Shaping a helical minibinder against an MnmC-like methyltransferase domain

A tryptophan sits in one of the target's helices, with an arginine and a glutamate a little farther along the chain. This patch, both greasy and charged, belongs to an MnmC-like methyltransferase domain-containing protein from Planctomycetota, and facing it is a helical minibinder of 73 residues. All the structures and outcomes here come from prediction, so real binding may differ.

Here is the target: MTGWKPIPRVGKQDAYPTFYPQPSPRMPIPVRETFPTDREDLIVQVTDDGSLTLVRAGSDDAFHSGCGAASETWHVYLRNCGVSERLGLRKPTRVLEIGLGTSMAMLMTLDAAVAQDTVLDYVAVETDWISAATLQYLKPRDWTSRPGPVDTYLHFRRSLPEKVPPGTYRWRFDARRNVTIEVADVRQWSHEAERPFDAIYYDPFCCESAPELWTSDCFRSMRRAIRDTGKLTTYSCSRPVRDALEQAGWQVQRVPGPVGGKREVIIASPV

And here is the starting binder: MEENLARIARMSTEELRELRAEIKEEAEEARELAEELRPRGGEAARIAREAFMTSGDLNFLAMLIQARLNRRR

The two are predicted to dock like this:
């Protein structure tokens, strides 16, 4: 049993545990557990895959869908944006994230890069950078296979004030993995013109909460930041978002969303 | 509701530890196969990319299982 045959996508899925079954008939939506945080405006929600996210108290604005914060992050961002594959091939990888949120995508991406020993340059643009104290309510060590990424990130974040002024904040995890947090409005942020990104995670708050971030102008700015072979992915799949992307020079693919979540999400490729 | 997540939720702590161990072993086997095949190019390189993706998916599943084990303490 130790010798593996080649595993083509078609021929060998039956030999592995199936984590992502076929969609089943609709079940009643479960009541999701919540807990308070140190911020009166934020509560923790337990999502359906057991991972934790933040929700704004008194609204429907969650940082992740309730179907599974970690599952959404893995599926829509690490997997669909091609980052997991690129890191596994040990190709130096530059990632841009619009909307750092709970930092789950950044920490999962960093952990993957460390596991594969791949060069990573990660840039996140965020206006409300969650403090270390607030983040710890989410048990972020559960998001990574090793403690180093989370523990050193928390140390770095604690070295900064709870309300971080606009600016550029650089965290060198090690010689091969660097993270930059741009505390800024993405509409007023400029990227490094000489070093385009291989992948863009586009994850600000939804169009209802921040419509100004889902315009063709914003996506045109992203188009100038991406490599010709790169991808932009986002959980949103609404018609206005698809139209704005197309107007901005992106070819939009609608693809299946995470199991238990939205039916479709977006992969965008530059044209 | 996701049947695999429901099944994991009903498993005992010892069953989860065993499942996670099996998944980690399979992930490592997939990674090793991918490393073996990648330099051969052509069809072998395509299969290697699929094996790398499989290894990533399995490691993600192991992470979710570990998170459930952590919360049972």
């Amino acid at each position: 049993m130790t010798g593996w045959k080649p595993i083509p996508r078609v021929g060998k899925q039956d030999a592995y545990p199936t984590f992502y079954p076929q969609p089943s008939p609709r079940m009643p939506i479960p009541v999701r557990e919540t807990f308070p945080t140190d911020r009166e405006d934020l509560i923790v929600q337990v999502t359906d895959d057991g991972s934790l996210t933040l929700v704004r108290a008194g609204s429907d604005d969650a940082f992740h869908s309730g179907c599974g914060a970690a599952s959404e992050t893995w599926h829509v961002y690490l997997r669909n944006c091609g980052v997991s594959e690129r890191l596994g091939l040990r190709k130096p990888t530059r990632v841009l994230e619009i909307g750092l949120g709970t930092s789950m995508a950044m920490l999962m991406t960093l952990d993957a890069a460390v596991a594969q020993d791949t060069v990573l340059d990660y840039v996140a643009v965020e206006t409300d950078w969650i403090s270390a104290a607030t983040l710890q309510y989410l048990k972020p060590r559960d998001w990574t296979s090793r403690p180093g990424p989370v523990d050193t990130y928390l140390h770095f974040r604690r070295s900064l004030p709870e309300k971080v002024p606009p600016g550029t904040y650089r965290w060198r995890f090690d010689a091969r993995r660097n993270v930059t947090i741009e505390v800024a409005d993405v509409r007023q942020w400029s990227h490094e013109a000489e070093r385009p990104f291989d992948a863009i995670y586009y994850d600000p708050f939804c169009c209802e909460s921040a419509p100004e971030l889902w315009t063709s102008d914003c996506f045109r700015s992203m188009r100038r930041a991406i490599r010709d072979t790169g991808k932009l992915t986002t959980y949103s799949c609404s018609r206005p978002v698809r139209d704005a992307l197309e107007q901005a020079g992106w070819q939009v693919q609608r693809v299946p969303g995470p199991v238990g979540g939205k039916r479709e999400v977006i992969i965008a490729s530059p044209v | 509701m996701e049947e695999n997540l429901a099944r994991i939720a009903r498993m005992s702590t010892e069953e989860l530890r065993e499942l996670r161990a099996e998944i980690k072993e399979e992930a490592e086997e997939a990674r090793e196969l991918a490393e073996e095949l990648r330099p051969r190019g052509g069809e072998a390189a395509r299969i290697a990319r699929e094996a790398f993706m499989t290894s990533g998916d399995l490691n993600f599943l192991a992470m979710l299982i570990q998170a459930r084990l952590n919360r049972r303490r």

Each mutant is compared with the parent sequence, meaning the best design up to that point. Substitutions are always in the binder, and the partners they touch are in the target.

We begin in the binder's third helix, with glutamate 50 to arginine. Predicted binding is essentially unchanged. The glutamate has no lasting partner, and although the binder shifts, the arginine only grazes the target's Tyr16.

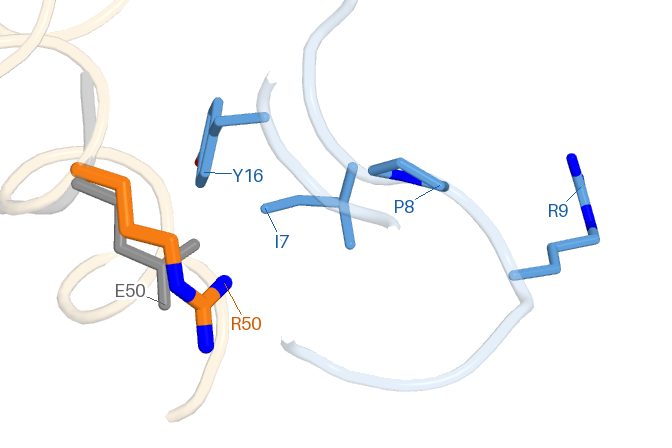
Glutamate 50 to arginine near Arg9 and Tyr16, with the old side chain gray, the new one orange and target residues blue. Here and below, any dashes link polar atoms that lie close in one sampled model; the discussion ignores those that don't recur across predictions.

In the same helix, take phenylalanine 52 to isoleucine. Predicted affinity rises sharply. The ring rests on the target's Gly88 and Leu89, whereas the isoleucine lies against Glu85 and Gly88. The binder resettles, bringing its Met53 onto Glu85, its Leu61 onto Trp4 and its Glu26 into a hydrogen bond with the Ile7 backbone. A compact, branched side chain may let the two helices sit together more snugly. This becomes the parent sequence.

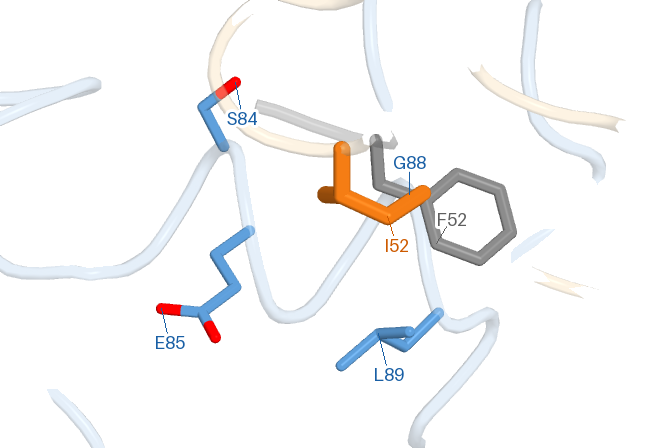
Phenylalanine 52 to isoleucine beside the target's Ser84, Glu85, Gly88 and Leu89.

Alanine 30 to leucine, in the second helix, is predicted to be tolerated, with no gain. The alanine brushes Tyr16, while the leucine reaches Ile7. The binder moves and its Glu26 loses the backbone hydrogen bond, so one contact may simply offset another.

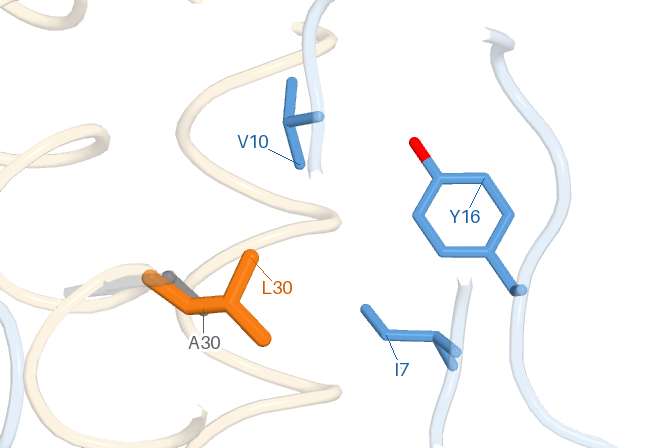
Alanine 30 to leucine with the target's Ile7, Val10 and Tyr16.

Farther along that helix comes leucine 37 to asparagine, which is predicted to be advantageous. Neither side chain touches the target steadily. The binder repositions, its Glu26 loses the same hydrogen bond, and its Arg38 approaches the like-charged Arg90. These contacts do not explain the benefit, but the asparagine joins the parent sequence.

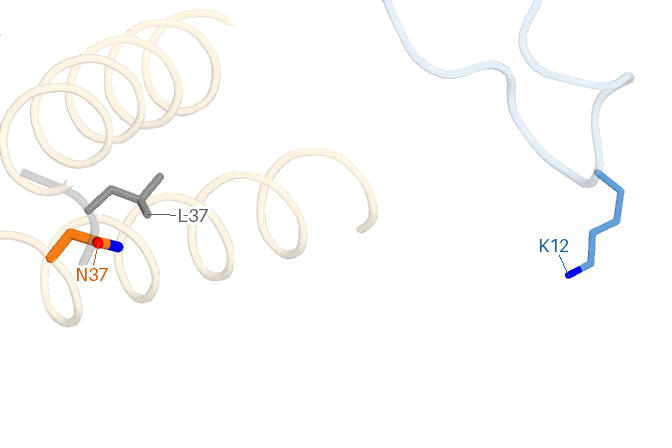
Leucine 37 to asparagine, shown with the target's Lys12.

With leucine 19 to arginine, also in the second helix, predicted affinity holds level. Neither residue finds a stable partner. A shift takes the binder's Met1 off Pro21, apparently at little cost.

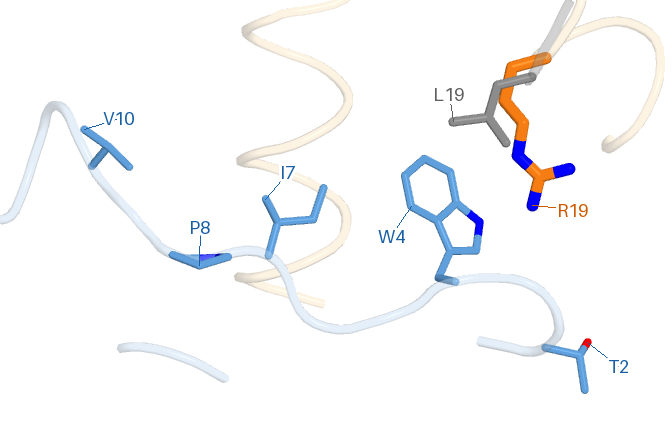
Leucine 19 to arginine near the target's Thr2, Trp4 and Ile7.

Back in the third helix, leucine 61 to valine leaves predicted binding about the same. In this parent sequence the leucine has no steady contact, and the shorter valine just skims Ile7. Again the binder moves and its Met1 leaves Pro21.

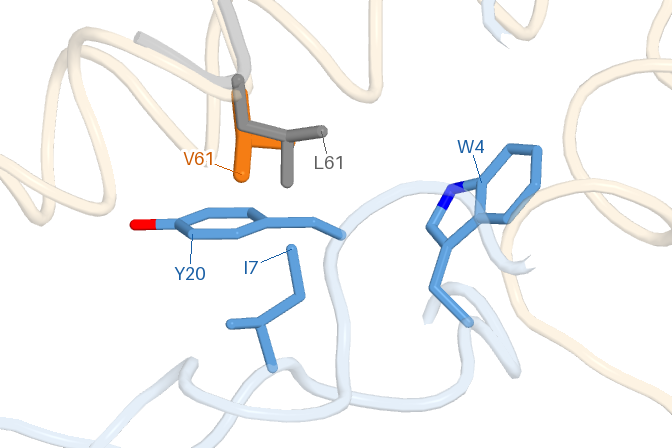
Leucine 61 to valine with the target's Trp4, Ile7 and Tyr20.

Now consider methionine 53 to tyrosine, in the same helix. This mutant is expected to be a much weaker binder. Both side chains lie against Arg79 and Glu85, and the tyrosine even adds a hydrogen bond to Glu85. As the binder shifts, its Arg38 meets Arg90 and its Met1 leaves Pro21. The contacts offer no clear reason for the drop, though a rigid ring may fit poorly where flexible methionine can adapt. We keep methionine.

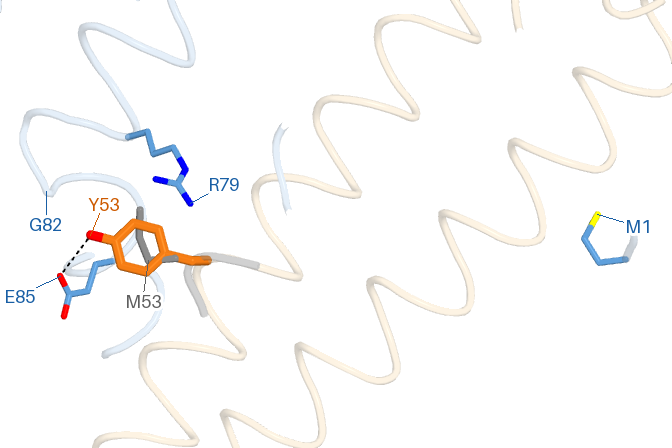
Methionine 53 to tyrosine beside the target's Arg79, Gly82 and Glu85.

The next mutant pairs glutamate 22 to arginine with glutamate 35 to valine, both in the second helix. Predicted affinity is neither clearly higher nor lower. Position 22 goes from no regular contact to grazing the target's Met1, and position 35 trades a salt bridge with Arg90 for a light touch on Leu89. In the altered pose, the binder's Asn4 meets Trp4, its Arg31 meets Gly88, and its Arg38 withdraws from Arg90. Gains and losses may cancel.

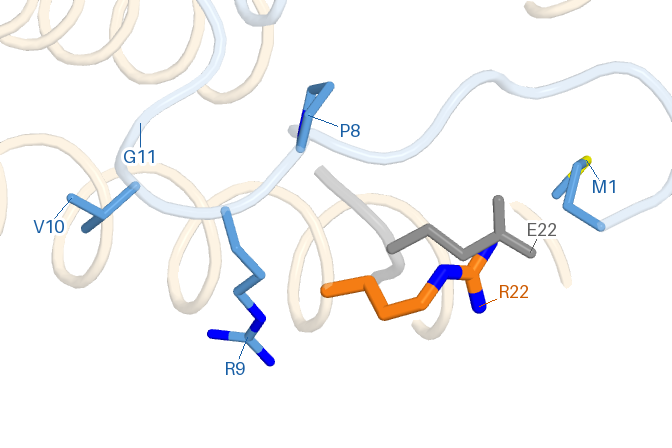
Glutamate 22 to arginine near the target's Met1, Pro8 and Arg9.

In the first helix, asparagine 4 to tyrosine is predicted to be tolerated but no improvement. Neither residue engages the target consistently. The binder slides, placing its Glu2 on Val259 and its Leu5 on Asp49 while its Met1 leaves Pro21.

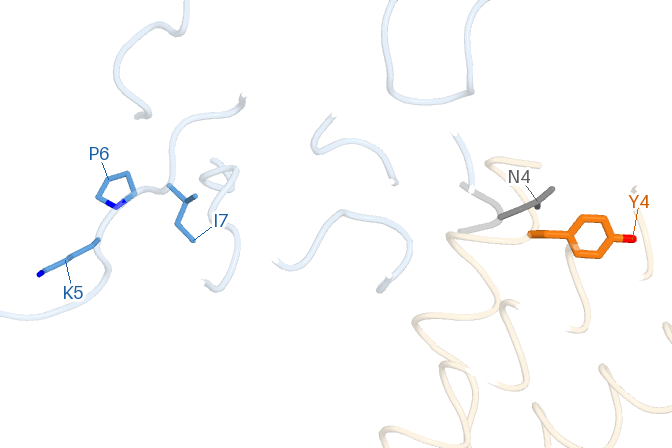
Asparagine 4 to tyrosine with the target's Lys5, Pro6 and Ile7.

What about methionine 53 to glutamine together with aspartate 57 to isoleucine, in the third helix? Predicted affinity falls steeply. The glutamine gives up methionine's packing on Arg79 and scarcely reaches Glu85. The aspartate has a hydrogen bond to Trp74 and a salt bridge to Arg79, and isoleucine, which can form neither, rests on Tyr16 instead. The binder also moves, its Arg49 losing packing on Glu85 and its Asn4 meeting Trp4. Abandoning Arg79 and Trp74 is a plausible cause, but we cannot divide the blame between the substitutions. Both are dropped.

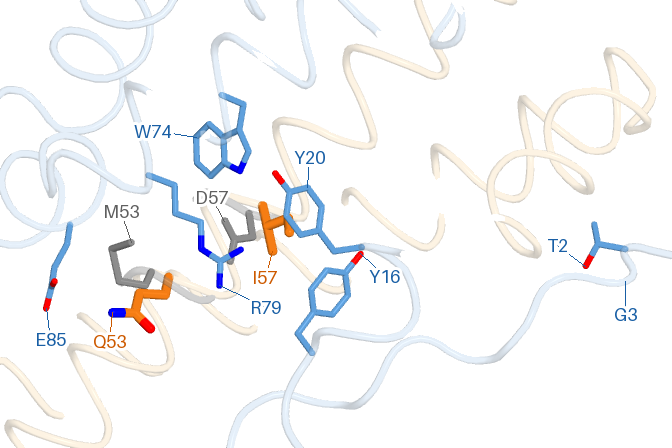
Methionine 53 to glutamine and aspartate 57 to isoleucine near the target's Tyr16, Trp74, Arg79 and Glu85.

Later in that helix, leucine 64 to lysine is predicted to be severely damaging. Like the leucine, the lysine lies against Asp49, and it adds a hydrogen bond to Ser71, while the binder shifts and its Met1 leaves Pro21. Perhaps shielding the new charge from water costs more than that bond repays. Leucine stays.

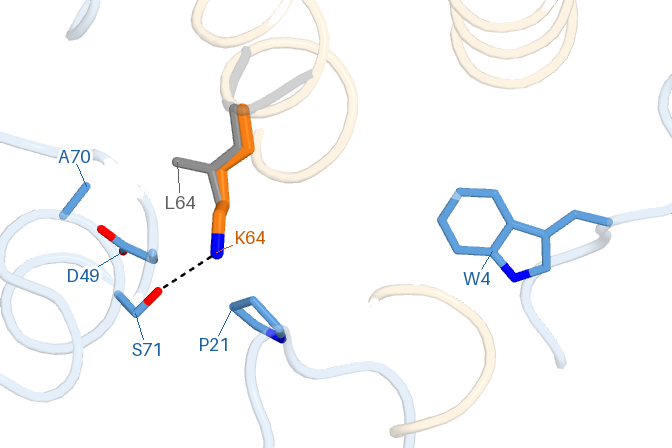
Leucine 64 to lysine among the target's Asp49, Ala70 and Ser71.

We then combine leucine 5 to tyrosine, in the first helix, with alanine 67 to glutamine, in the third. Predicted binding is improved. Where the leucine only brushes Val259, the tyrosine rests on Asp48 and Asp49 and hydrogen bonds to Ser71. The glutamine keeps alanine's contact with Asp142, extends to Gly50 and Ser51, and hydrogen bonds to the Asp49 backbone. The pose holds, though the binder's Met1 leaves Pro21. Longer side chains with polar tips seem to suit this polar patch, but either could be responsible. Both enter the parent sequence.

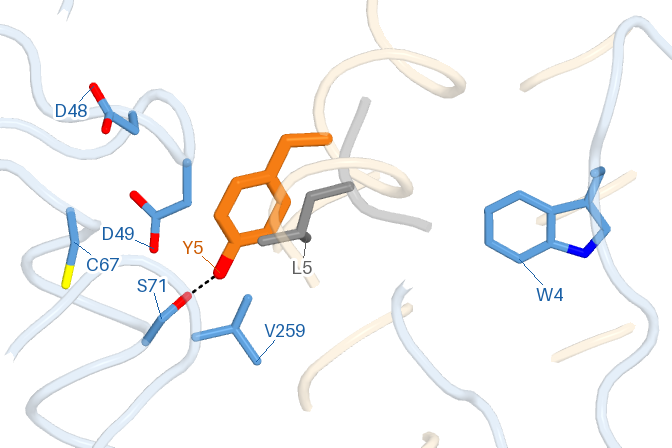
Leucine 5 to tyrosine beside the target's Asp48, Asp49, Ser71 and Val259.

For glutamate 35 to aspartate, in the second helix, predicted affinity is much the same. The binder adjusts, and the shorter acid still forms the salt bridge with Arg90.

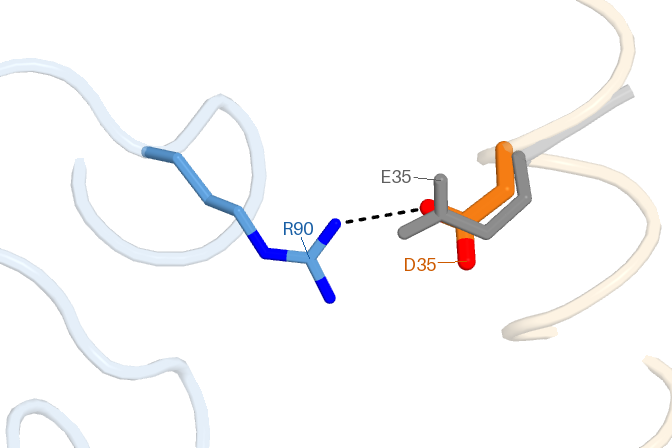
Glutamate 35 to aspartate with the target's Arg90.

Arginine 49 to serine, in the third helix, leaves predicted binding effectively unchanged. The arginine lies against Glu85 and Leu89 and forms a salt bridge with the former. Serine offers only a hydrogen bond to Glu85, and the binder's Met53 loses its packing there, so that salt bridge appears dispensable.

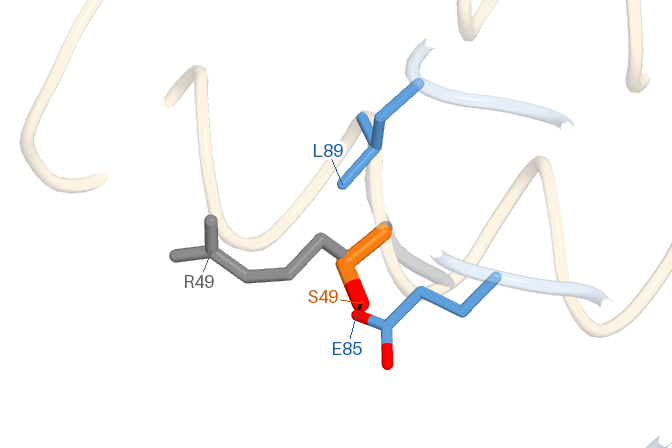
Arginine 49 to serine beside the target's Glu85 and Leu89.

In the first helix, isoleucine 8 to phenylalanine is predicted to be neutral. The isoleucine sits against Trp4, while the ring finds no steady partner. The binder shifts, and its Tyr5 exchanges the Ser71 hydrogen bond for contact with Gly50, suggesting that this bond is not essential.

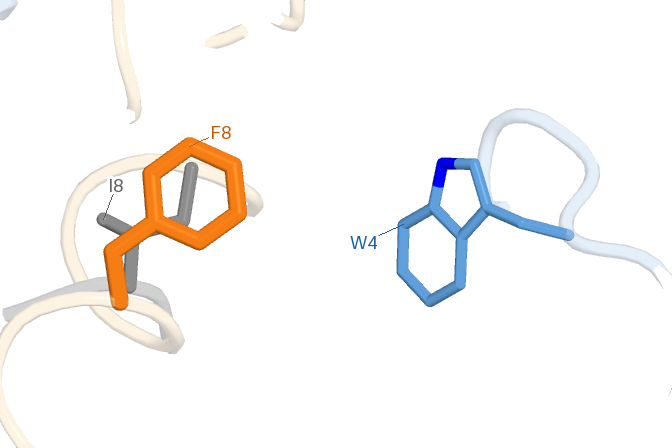
Isoleucine 8 to phenylalanine with the target's Trp4.

Putting glutamate 35 to aspartate together with arginine 49 to serine gives no clear change in predicted affinity. As in the single mutants, the aspartate preserves the salt bridge to Arg90, and the serine replaces arginine's packing and salt bridge with a hydrogen bond to Glu85. The parent sequence stands.

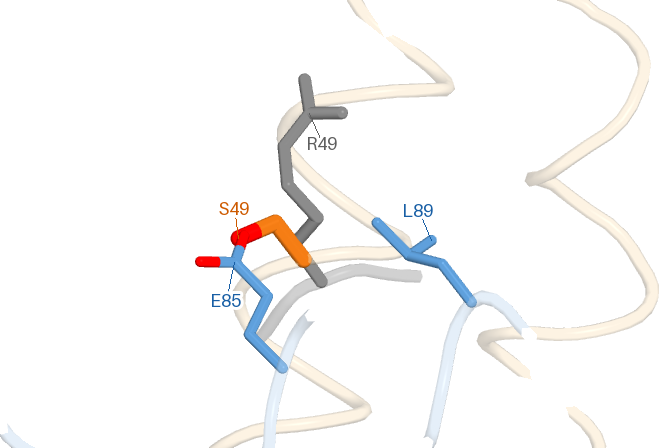
Arginine 49 to serine in the double mutant, with the target's Glu85 and Leu89.

The best design overall therefore carries Tyr5, Asn37, Ile52 and Gln67. It is expected to be a much stronger binder than the starting design, and its interface is predicted with confidence.

Its sequence is: MEENYARIARMSTEELRELRAEIKEEAEEARELAEENRPRGGEAARIAREAIMTSGDLNFLAMLIQQRLNRRR

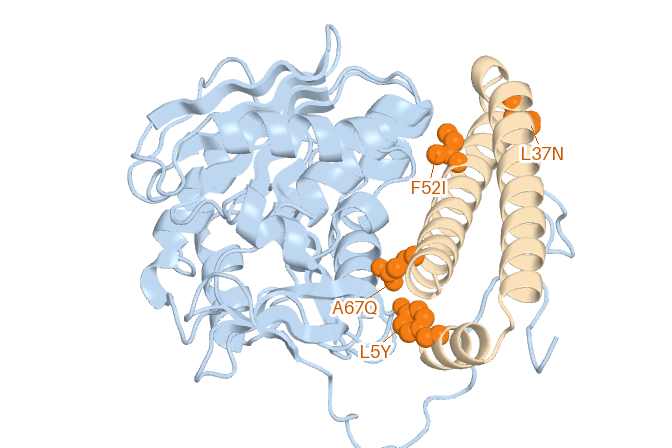
The final complex, with the target pale blue, the binder pale orange and side chains that differ from the start as orange spheres.

So what does this target want? The predictions favor an interface carried mainly by the binder's third helix. That means compact isoleucine at 52 against the target's Glu85, Gly88 and Leu89, flexible methionine at 53 across Arg79 and Glu85, and nonpolar leucine at 64 against Asp49. Aspartate at 57 looks well matched to Trp74 and Arg79, though it is never changed alone. The binder's Phe60 lies against Ala70, Ser71, Trp74 and Met108, and its Asn70 and Arg71 engage Asp142, but these positions remain untested.

The predictions also favor tyrosine at 5 and glutamine at 67, as a pair, around the target's Asp49, and asparagine at 37 for reasons that remain unclear. Binder positions 35 and 49 accept shorter side chains. The choices predicted to weaken binding are phenylalanine at 52, tyrosine at 53, lysine at 64, and glutamine at 53 combined with isoleucine at 57. At 53 and 64, an added hydrogen bond is not enough to make up for replacing the nonpolar side chain.